Target, GYD domain-containing protein from Actinomycetota: MFTYVGLVRLTEEGQGKLHEAPTYLEKIGKIIEEEGGILEDVYAVMGPWDFFAIVKYPDNETAFRVLARIGMLEVVKTETFPAEKVDVFFKALV
Starting antibody Fv, each chain numbered sequentially from its first residue: VH: DVQLQESGPSLVKPSQTLSLTCSVTGDSIDRQAWSWIRKFPGNRLEYMGFVIDEERAYYNPSLKSRISITRDTSKNQYYLDLNSVTTEDTATYYCANYLGTYWGQGTLVTVSA VL: DIVLTQSPATLSVTPGNSVSLSCRASQSVGTRLHWYQQKSHESPRLLIKYATESVSGIPSRFSGSGSGTDFTLSINSVETEDFGMYFCQQRSVHSITFGGGTKLEIK

The predicted pose of the binder on its target:
């Protein structure tokens, strides 16, 4: 499993349905699990983004399938980054 | 398709460590999260925990000081270690994937002097 | 710590009749509630996922309803192969618990 970081922002449609936000987050978590991922943590954050998520996927193909299905909900915009623990990154410099 | 098989001792003495192996075929274990569940003699199920990788596992708080779940991707196996067992740990132990769509047959482990 | 309370503990039924099994959560779990069947000498089998969603290979006589704290598994026209234990489970990466189970037995 590989680690990904997701930044999530509500669209105008998503903001107009903010009282439904817990339901949409639940649907997103379900999509992630159905595709073979694990939603490890989600934080509500301050700044230009609304949520920060840590997700595990088995490969990039899975990550892209999840992003496409989340996009079909039309309630969020996301930026997703592959990520590594800093120890792994420094070992690769040797 | 995906198949899981528990293996290990059927009898463990009190205060010892219970160690079980789950062998997985039909998929690579690094593509999912994997669980241990046990059923007590009174038909009560207890979720023990799951492992994602070498860095991340979830453990039931009631077991947290005694439990370890680990994996070996080269053998396509994952493991349960439960320390300091008592007769209350007598149960049928199951391996399963995190989503609960695949289960092993279960193995009865008796803790007795 | 989320406690799932299943009722009744035992349900006796004549095949062909319909039944409903209850699961109540101590706090809201949204729709993250799943139903399992365990027959004698078998491993648990997933019947319903996410409170209401069907699982491939499960007969259509099994259905789920509810959200939040109150959940129901319904079996329309119980068949002889349906007797056994039924468990609800709530699941997230931070908390996973089973209910105490309901035994479905022949009357």
């Amino acid at each position: 499993m590989f680690t990904y970081v997701g930044l999530v922002r509500l669209t105008e449609e998503g903001q107009g349905k903010l009282h439904e936000a817990p339901t949409y987050l639940e649907k997103i978590g379900k999509i992630i699990e159905e595709e073979g991922g694990i939603l490890e943590d989600v934080y509500a954050v301050m700044g230009p983004w609304d949520f920060f998520a840590i997700v595990k996927y088995p490969d990039n193909e899975t990550a892209f399938r999840v992003l496409a299905r989340i996009g079909m909900l039309e309630v969020v915009k996301t930026e997703t980054f592959p990520a590594e623990k800093v120890d792994v990154f420094f070992k690769a410099l040797v | 398709d995906v198949q899981l098989q528990e293996s290990g001792p059927s009898l463990v003495k009190p205060s010892q460590t219970l160690s079980l192996t789950c062998s997985v075929t039909g998929d690579s274990i690094d593509r999912q999260a994997w669980s241990w569940i046990r059923k007590f003699p009174g038909n009560r199920l207890e979720y023990m925990g799951f492992v994602i990788d070498e860095e991340r596992a979830y453990y039931n708080p009631s077991l947290k000081s005694r439990i370890s779940i680990t994996r070996d991707t080269s053998k396509n196996q994952y493991y349960l270690d439960l320390n300091s067992v008592t007769t209350e740990d007598t149960a049928t132990y199951y391996c399963a994937n995190y989503l609960g769509t695949y289960w092993g047959q279960g193995t009865l482990v008796t803790v007795s002097a | 710590d989320i406690v799932l309370t299943q009722s009744p503990a035992t349900l006796s039924v004549t095949p062909g009749n319909s039944v409903s099994l209850s699961c109540r959560a101590s706090q809201s779990v949204g729709t993250r509630l799943h139903w399992y069947q365990q027959k004698s000498h078998e491993s648990p089998r997933l019947l319903i996922k996410y409170a209401t969603e069907s699982v491939s290979g499960i007969p259509s006589r099994f259905s789920g309803s509810g959200s939040g704290t109150d959940f129901t598994l319904s079996i329309n026209s119980v068949e002889t192969e349906d007797f056994g234990m039924y468990f609800c489970q709530q699941r997230s990466v931070h908390s996973i618990t089973f209910g105490g189970g309901t035994k479905l037995e022949i009357k």
Every structure and outcome below is computed: a structure prediction model's interface score, not a laboratory assay, decides whether a mutation counts as better or worse.

## Step 1: heavy-chain R31K + R56H

In the starting design, our first reference, heavy-chain R31 (first CDR loop) rests on target P58 and forms a salt bridge with target D59. Heavy-chain R56 (second CDR loop) lies against target E40 and pairs with its charge. Should the R31K + R56H variant be considered a predicted downgrade from the reference?

Prediction: Yes, a downgrade. Neither new side chain settles into a reliable position, so both salt bridges drop out of the model. That loss may explain the result, but the pair alone cannot say which mutation matters more. The reference stays as it was.

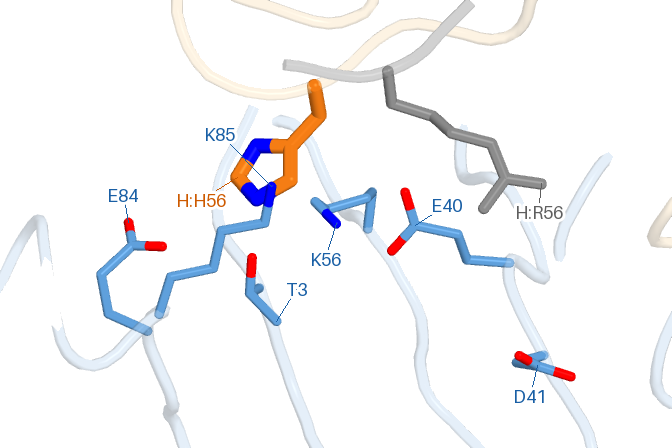
Heavy-chain R56H, with the old side chain in gray, the new one in orange and target residues, including E40 and K56, in blue. Dashes in these pictures mark polar contacts in a single prediction; some don't hold up in repeat predictions, and the text doesn't count them.

## Step 2: light-chain R32G

Light-chain R32, in the first CDR loop, forms a salt bridge with target E33. Consider R32G. Does it raise, lower, or preserve predicted binding to the target?

Prediction: Lowers it, by a large margin. Glycine has no side chain and no charge to offer E33, and its placement is uncertain in the model. The missing ion pair is the likely reason. The reference keeps R32.

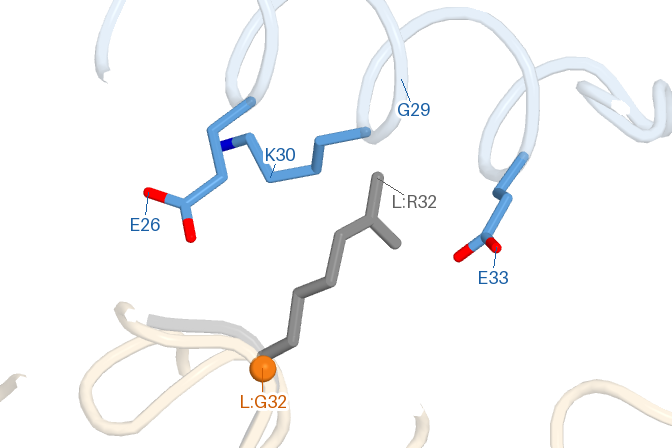
Light-chain R32G, laid onto the earlier design's pose, near target E26, K30 and E33.

## Step 3: heavy-chain R31K

Now R31K stands alone. The arginine it replaces touches target P58 and pairs with target D59. What is the impact of this mutation on predicted binding strength?

Prediction: Binding strength is essentially unaffected. K31 still rests on P58, though the salt bridge with D59 no longer appears. Keeping a positive charge near D59 may be why the change costs so little. In step 1, then, suspicion shifts toward R56H or the combination. A tie does not replace the reference, so R31 remains.

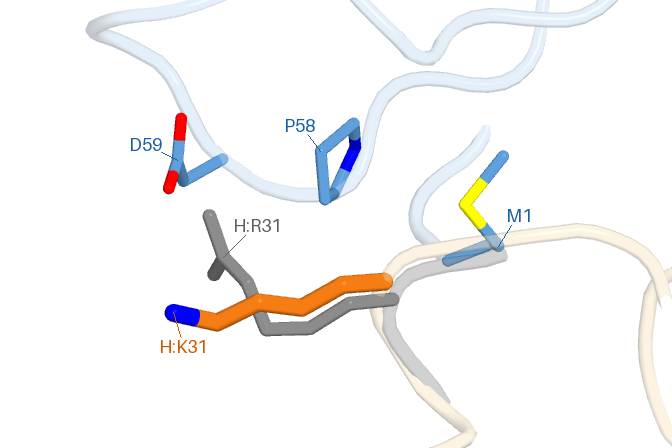
Heavy-chain R31K beside target M1, P58 and D59.

## Step 4: heavy-chain R31Q + light-chain V29N

Heavy-chain R31 has the same two partners, P58 and D59. Light-chain V29, in the first CDR loop, makes only slight contact with target E26. Does R31Q + V29N sacrifice predicted binding strength?

Prediction: Yes, strength is sacrificed. The model places neither new side chain with confidence. Glutamine is polar but uncharged, so it cannot replace the ion pair with D59; that may contribute, though V29N could share the blame. The reference is unchanged.

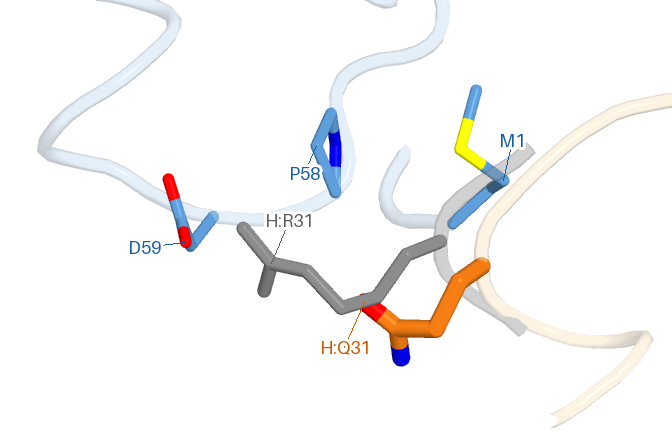
Heavy-chain R31Q beside target M1, P58 and D59.

## Step 5: heavy-chain R56D

Heavy-chain R56 lies against target E40 and forms a salt bridge with it. R56D reverses the charge. Would this variant be predicted to bind the target weaker than the reference, or stronger?

Prediction: Stronger, most likely. D56 sits near E40, an unfavorable meeting of like charges, but it also forms salt bridges with target K56 and K85. Those two lysines probably outweigh the repulsion. Elsewhere, light-chain R32 gains a salt bridge with target E26. R56D is carried forward in the new reference.

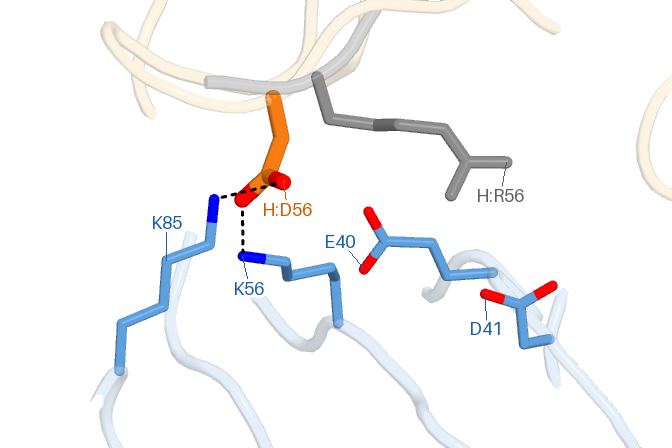
Heavy-chain R56D among target E40, D41, K56 and K85.

## Step 6: heavy-chain Y98T

Heavy-chain Y98, in the third CDR loop, hydrogen-bonds to target E33 and lies against both E33 and I38. If the reference acquires Y98T, which direction would predicted binding move?

Prediction: Downward, most likely. T98 makes no steady contact with the target. Threonine is much smaller and has no aromatic ring, so it probably cannot cover the same surface. Y98 stays in the reference.

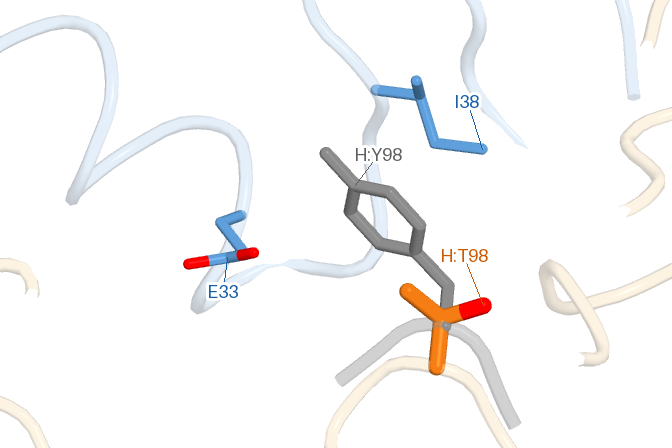
Heavy-chain Y98T facing target E33 and I38.

## Step 7: heavy-chain A33T + L99D

Heavy-chain A33, in the first CDR loop, touches target I38; L99, in the third, rests against target E33. We would like to know whether A33T + L99D is a predicted downgrade from the reference.

Prediction: Yes, and a severe one. Neither replacement has a dependable position. Aspartate brings a negative charge toward the negative E33, a plausible source of trouble, but the two mutations were not separated. The reference keeps A33 and L99.

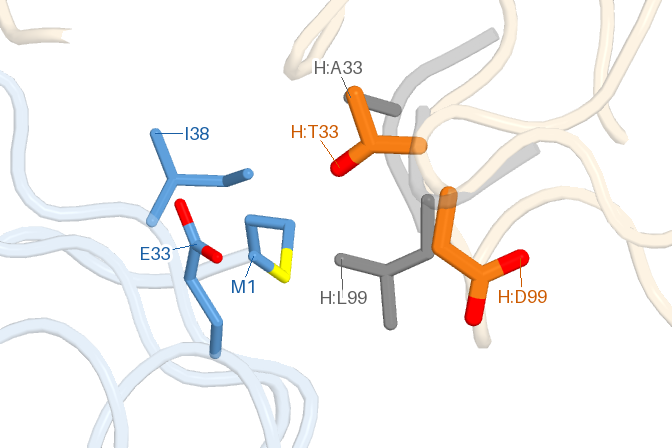
Heavy-chain A33T and L99D near target M1, E33 and I38.

## Step 8: heavy-chain D56N

Heavy-chain D56, now in the reference, pairs with target K56 and K85 while sitting close to E40. Consider D56N, which removes the charge but barely changes the size. Does it raise, lower, or preserve predicted binding?

Prediction: Lowers it. N56 hydrogen-bonds to K85, but both salt bridges disappear, the likeliest reason for the decline. Light-chain V93 gains contact with E40, while heavy-chain Y98 loses its contact with E33. The reference retains D56.

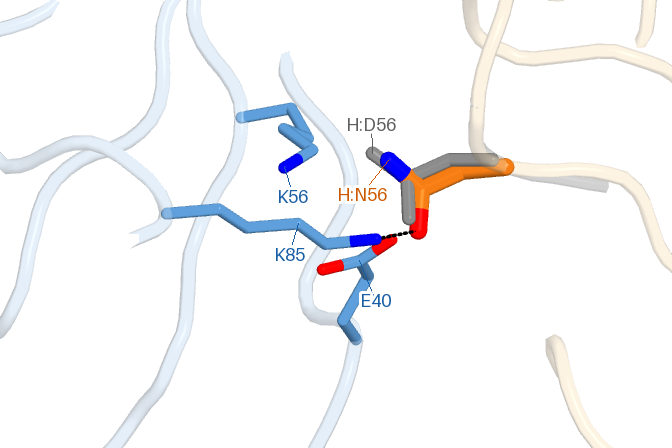
Heavy-chain D56N with target E40, K56 and K85.

## Step 9: heavy-chain D30F + light-chain E53D

Heavy-chain D30, in the first CDR loop, joins target M1 through a backbone-to-backbone hydrogen bond. Light-chain E53, in the second, forms a salt bridge with target K30 despite like charge nearby at E34. What is the impact of D30F + E53D on predicted binding strength?

Prediction: Binding strength increases. F30 keeps the backbone bond and adds contact with M1 and F2; D53 keeps E53's contacts. Heavy-chain Y58 gains a hydrogen bond and packing at E40, and light-chain V93 also reaches E40. In exchange, A33 loses I38, and Y98 loses its contacts with E33. The added nonpolar contact at F30 is a plausible reason, but no variant isolates it. Both mutations enter the new reference.

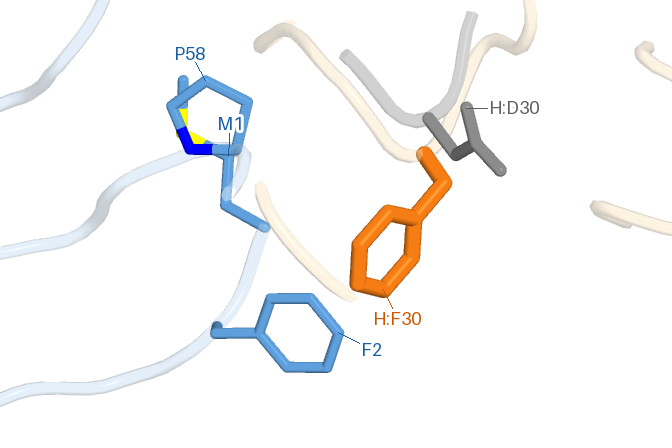
Heavy-chain D30F near target M1, F2 and P58.

## Step 10: light-chain V29P

Light-chain V29 comes only marginally near target E26. Does V29P sacrifice predicted binding strength?

Prediction: Yes, strength is sacrificed. P29 makes no steady contact with the target, but so little was there to lose that the contacts do not really explain the drop. Proline restricts the backbone, so a disturbed loop is possible, though not shown. V29 remains in the reference.

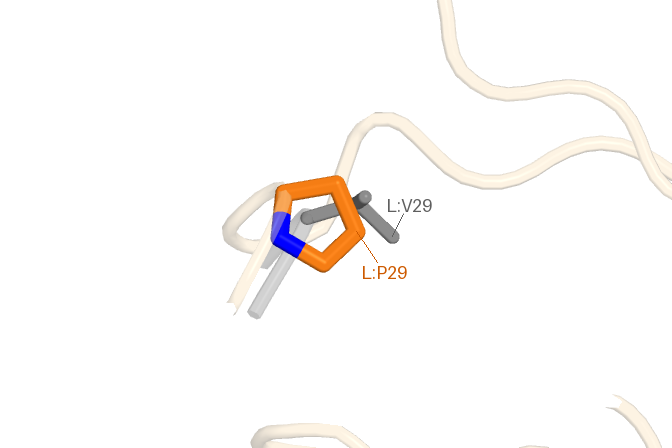
Light-chain V29P, with no target residue close enough to be drawn.

## Step 11: heavy-chain Y98H

In the current reference, heavy-chain Y98 lies against target I38. Histidine also has a ring, but a smaller and more polar one. Would Y98H be predicted to bind weaker than the reference, or stronger?

Prediction: Weaker, most likely. H98 makes only faint contact with E33 and I38. Its smaller, more polar ring probably covers nonpolar I38 less well, consistent with the loss for threonine here. The reference keeps Y98.

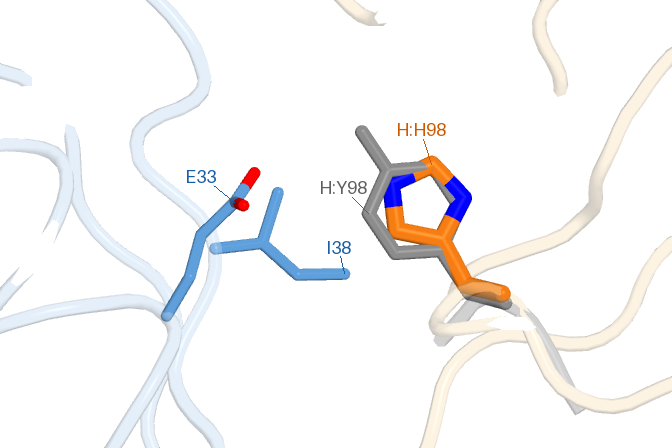
Heavy-chain Y98H facing target E33 and I38.

## Step 12: light-chain Y50N + V93P

Light-chain Y50, in the second CDR loop, lies against target K30 and hydrogen-bonds to E33. V93, in the third, rests on target E40. If the reference acquires Y50N + V93P, which direction would predicted binding move?

Prediction: Sharply downward, most likely. N50 still touches K30 and P93 still touches E40, but the hydrogen bond to E33 is gone. That loss may matter, yet the pair leaves each mutation's share unknown. The reference stands.

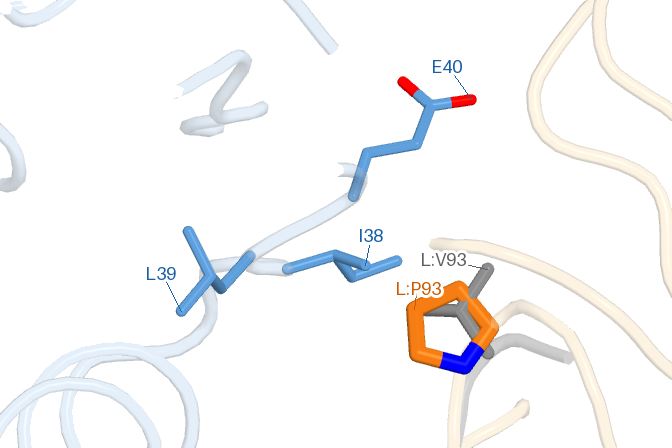
Light-chain V93P near target I38, L39 and E40.

## Step 13: heavy-chain R31D

Heavy-chain R31 still touches target P58 and pairs with D59. Is R31D, a full charge reversal, a predicted downgrade from the reference?

Prediction: Yes, a large downgrade. D31 retains contact with P58 but loses the salt bridge, and its negative charge probably suits neighboring D59 poorly. Y98 regains a hydrogen bond to E33, while Y58 loses both its hydrogen bond and its packing at E40. R31 stays in the reference.

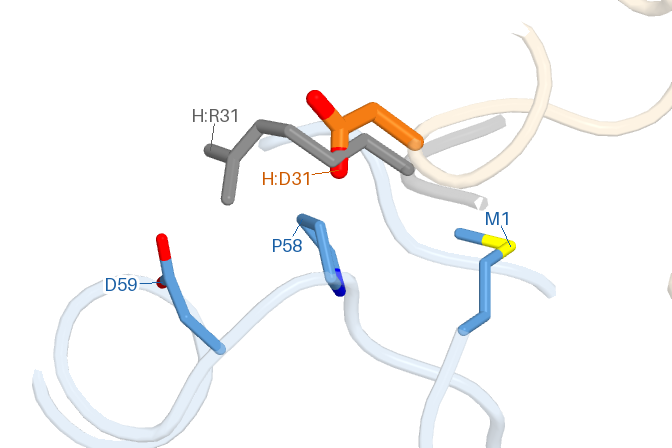
Heavy-chain R31D beside target M1, P58 and D59.

## Step 14: light-chain H94K

Light-chain H94, in the third CDR loop, hydrogen-bonds to the backbone of target E40 and to D41. Consider H94K. Does it raise, lower, or preserve predicted binding?

Prediction: Preserves it, more or less. K94 gives up those hydrogen bonds but forms a salt bridge with D41, perhaps a roughly even trade. With no clear gain, the reference keeps H94.

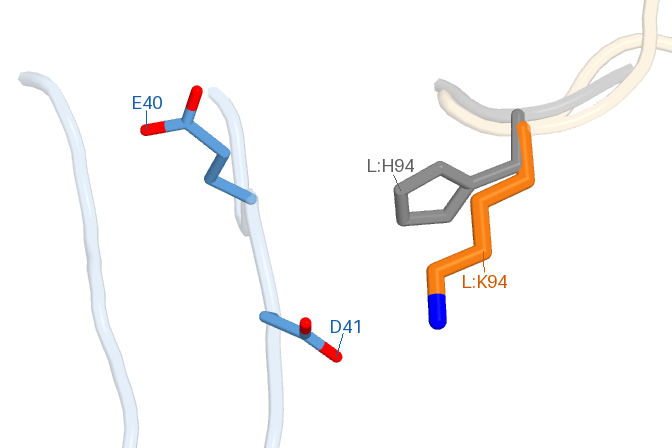
Light-chain H94K near target E40 and D41.

## Step 15: heavy-chain R31T + light-chain G30L

Heavy-chain R31 contacts P58 and D59; light-chain G30, in the first CDR loop, only grazes target E26. What is the impact of R31T + G30L on predicted binding strength?

Prediction: Binding strength decreases. T31 keeps P58 and L30 gains contact with E26, but the salt bridge with D59 vanishes and Y98 loses I38. Uncharged threonine cannot pair with D59, a possible reason, though G30L may contribute. The reference does not change.

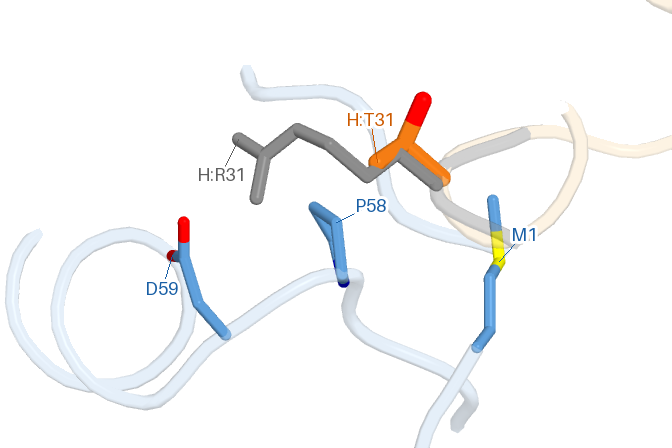
Heavy-chain R31T beside target M1, P58 and D59.

## Step 16: light-chain R91I

Light-chain R91, in the third CDR loop, forms a salt bridge with target E33. Does R91I sacrifice predicted binding strength?

Prediction: Yes, a great deal of it. I91 has no well-defined position, and an uncharged side chain cannot restore the ion pair with E33, which probably explains the loss. R91 remains in the reference.

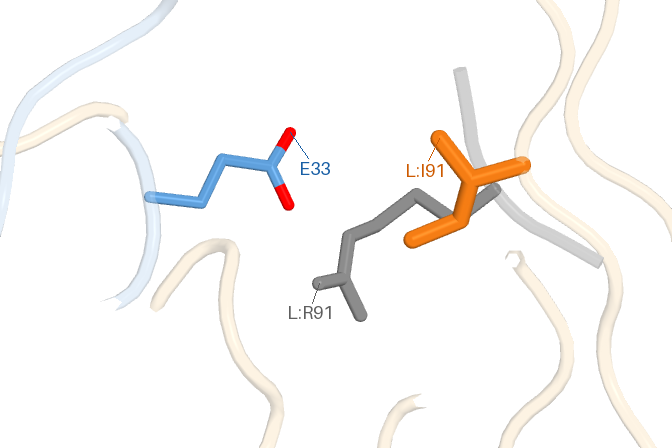
Light-chain R91I, laid onto the earlier design's pose, near target E33.

## Step 17: light-chain Y50K

Light-chain Y50 lies against target K30 and hydrogen-bonds to E33. Would Y50K be predicted to bind weaker than the reference, or stronger?

Prediction: Much weaker, most likely. The model cannot place K50 reliably. Tyrosine's contacts are lost, and a second positive charge near K30 may be unwelcome. The reference keeps Y50.

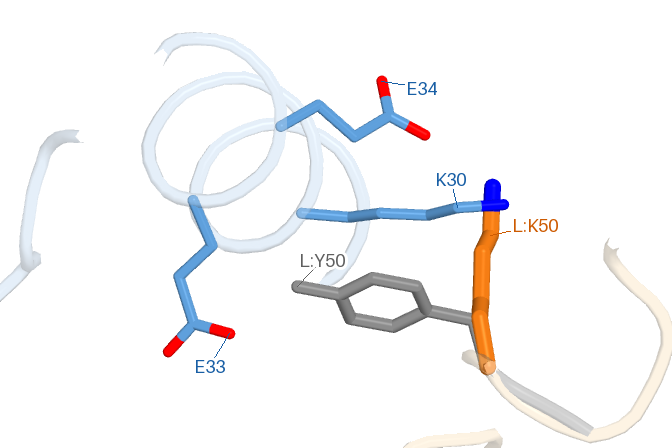
Light-chain Y50K, laid onto the earlier design's pose, near target K30, E33 and E34.

## What this target wants

The best design overall is the reference set at step 9: the start plus heavy-chain D30F + R56D and light-chain E53D. It is predicted to be far better than the start.

Final design: VH: DVQLQESGPSLVKPSQTLSLTCSVTGDSIFRQAWSWIRKFPGNRLEYMGFVIDEEDAYYNPSLKSRISITRDTSKNQYYLDLNSVTTEDTATYYCANYLGTYWGQGTLVTVSA VL: DIVLTQSPATLSVTPGNSVSLSCRASQSVGTRLHWYQQKSHESPRLLIKYATDSVSGIPSRFSGSGSGTDFTLSINSVETEDFGMYFCQQRSVHSITFGGGTKLEIK

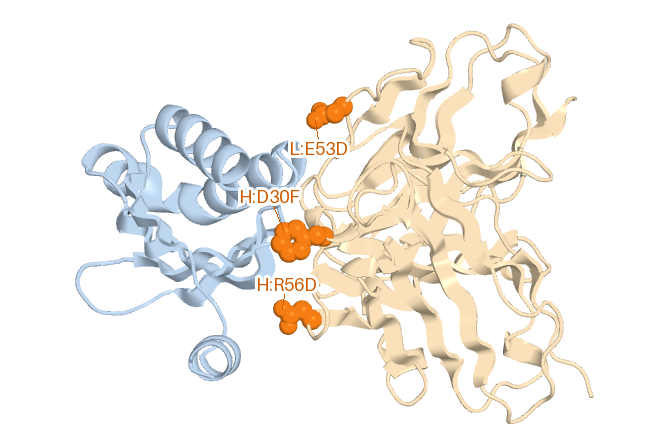
The whole final complex, with the target in pale blue, the binder in pale orange and the side chains that differ from the start as orange spheres.

What do the predictions favor? Charges that match their neighbors, first of all. Light-chain positions 32 and 91 call for arginine near target E33; losing either is costly. Heavy-chain position 31 wants a positive charge near D59: lysine roughly matches arginine, aspartate does badly, and glutamine and threonine fall short in paired tests. Heavy-chain position 56 favors aspartate, which reaches target K56 and K85, over arginine or asparagine.

Shape and ring character matter too. Heavy-chain position 98 favors tyrosine against I38 over threonine or histidine. Light-chain position 50 also favors tyrosine, between K30 and E33; lysine fails alone, and asparagine fails within a pair. Phenylalanine at heavy-chain position 30 looks promising beside M1 and F2, but it arrived together with light-chain E53D, so its share of the gain is unknown.

Light-chain position 94 accepts histidine or lysine near D41. Light-chain position 29 is better left as valine than changed to proline, for reasons the contacts do not reveal. Above all, avoid stripping charge from the arginines that face E33, placing negative charge beside D59, or shrinking the tyrosine over I38. Adding negative charge near E33 also looks risky, though that was tested only within a pair.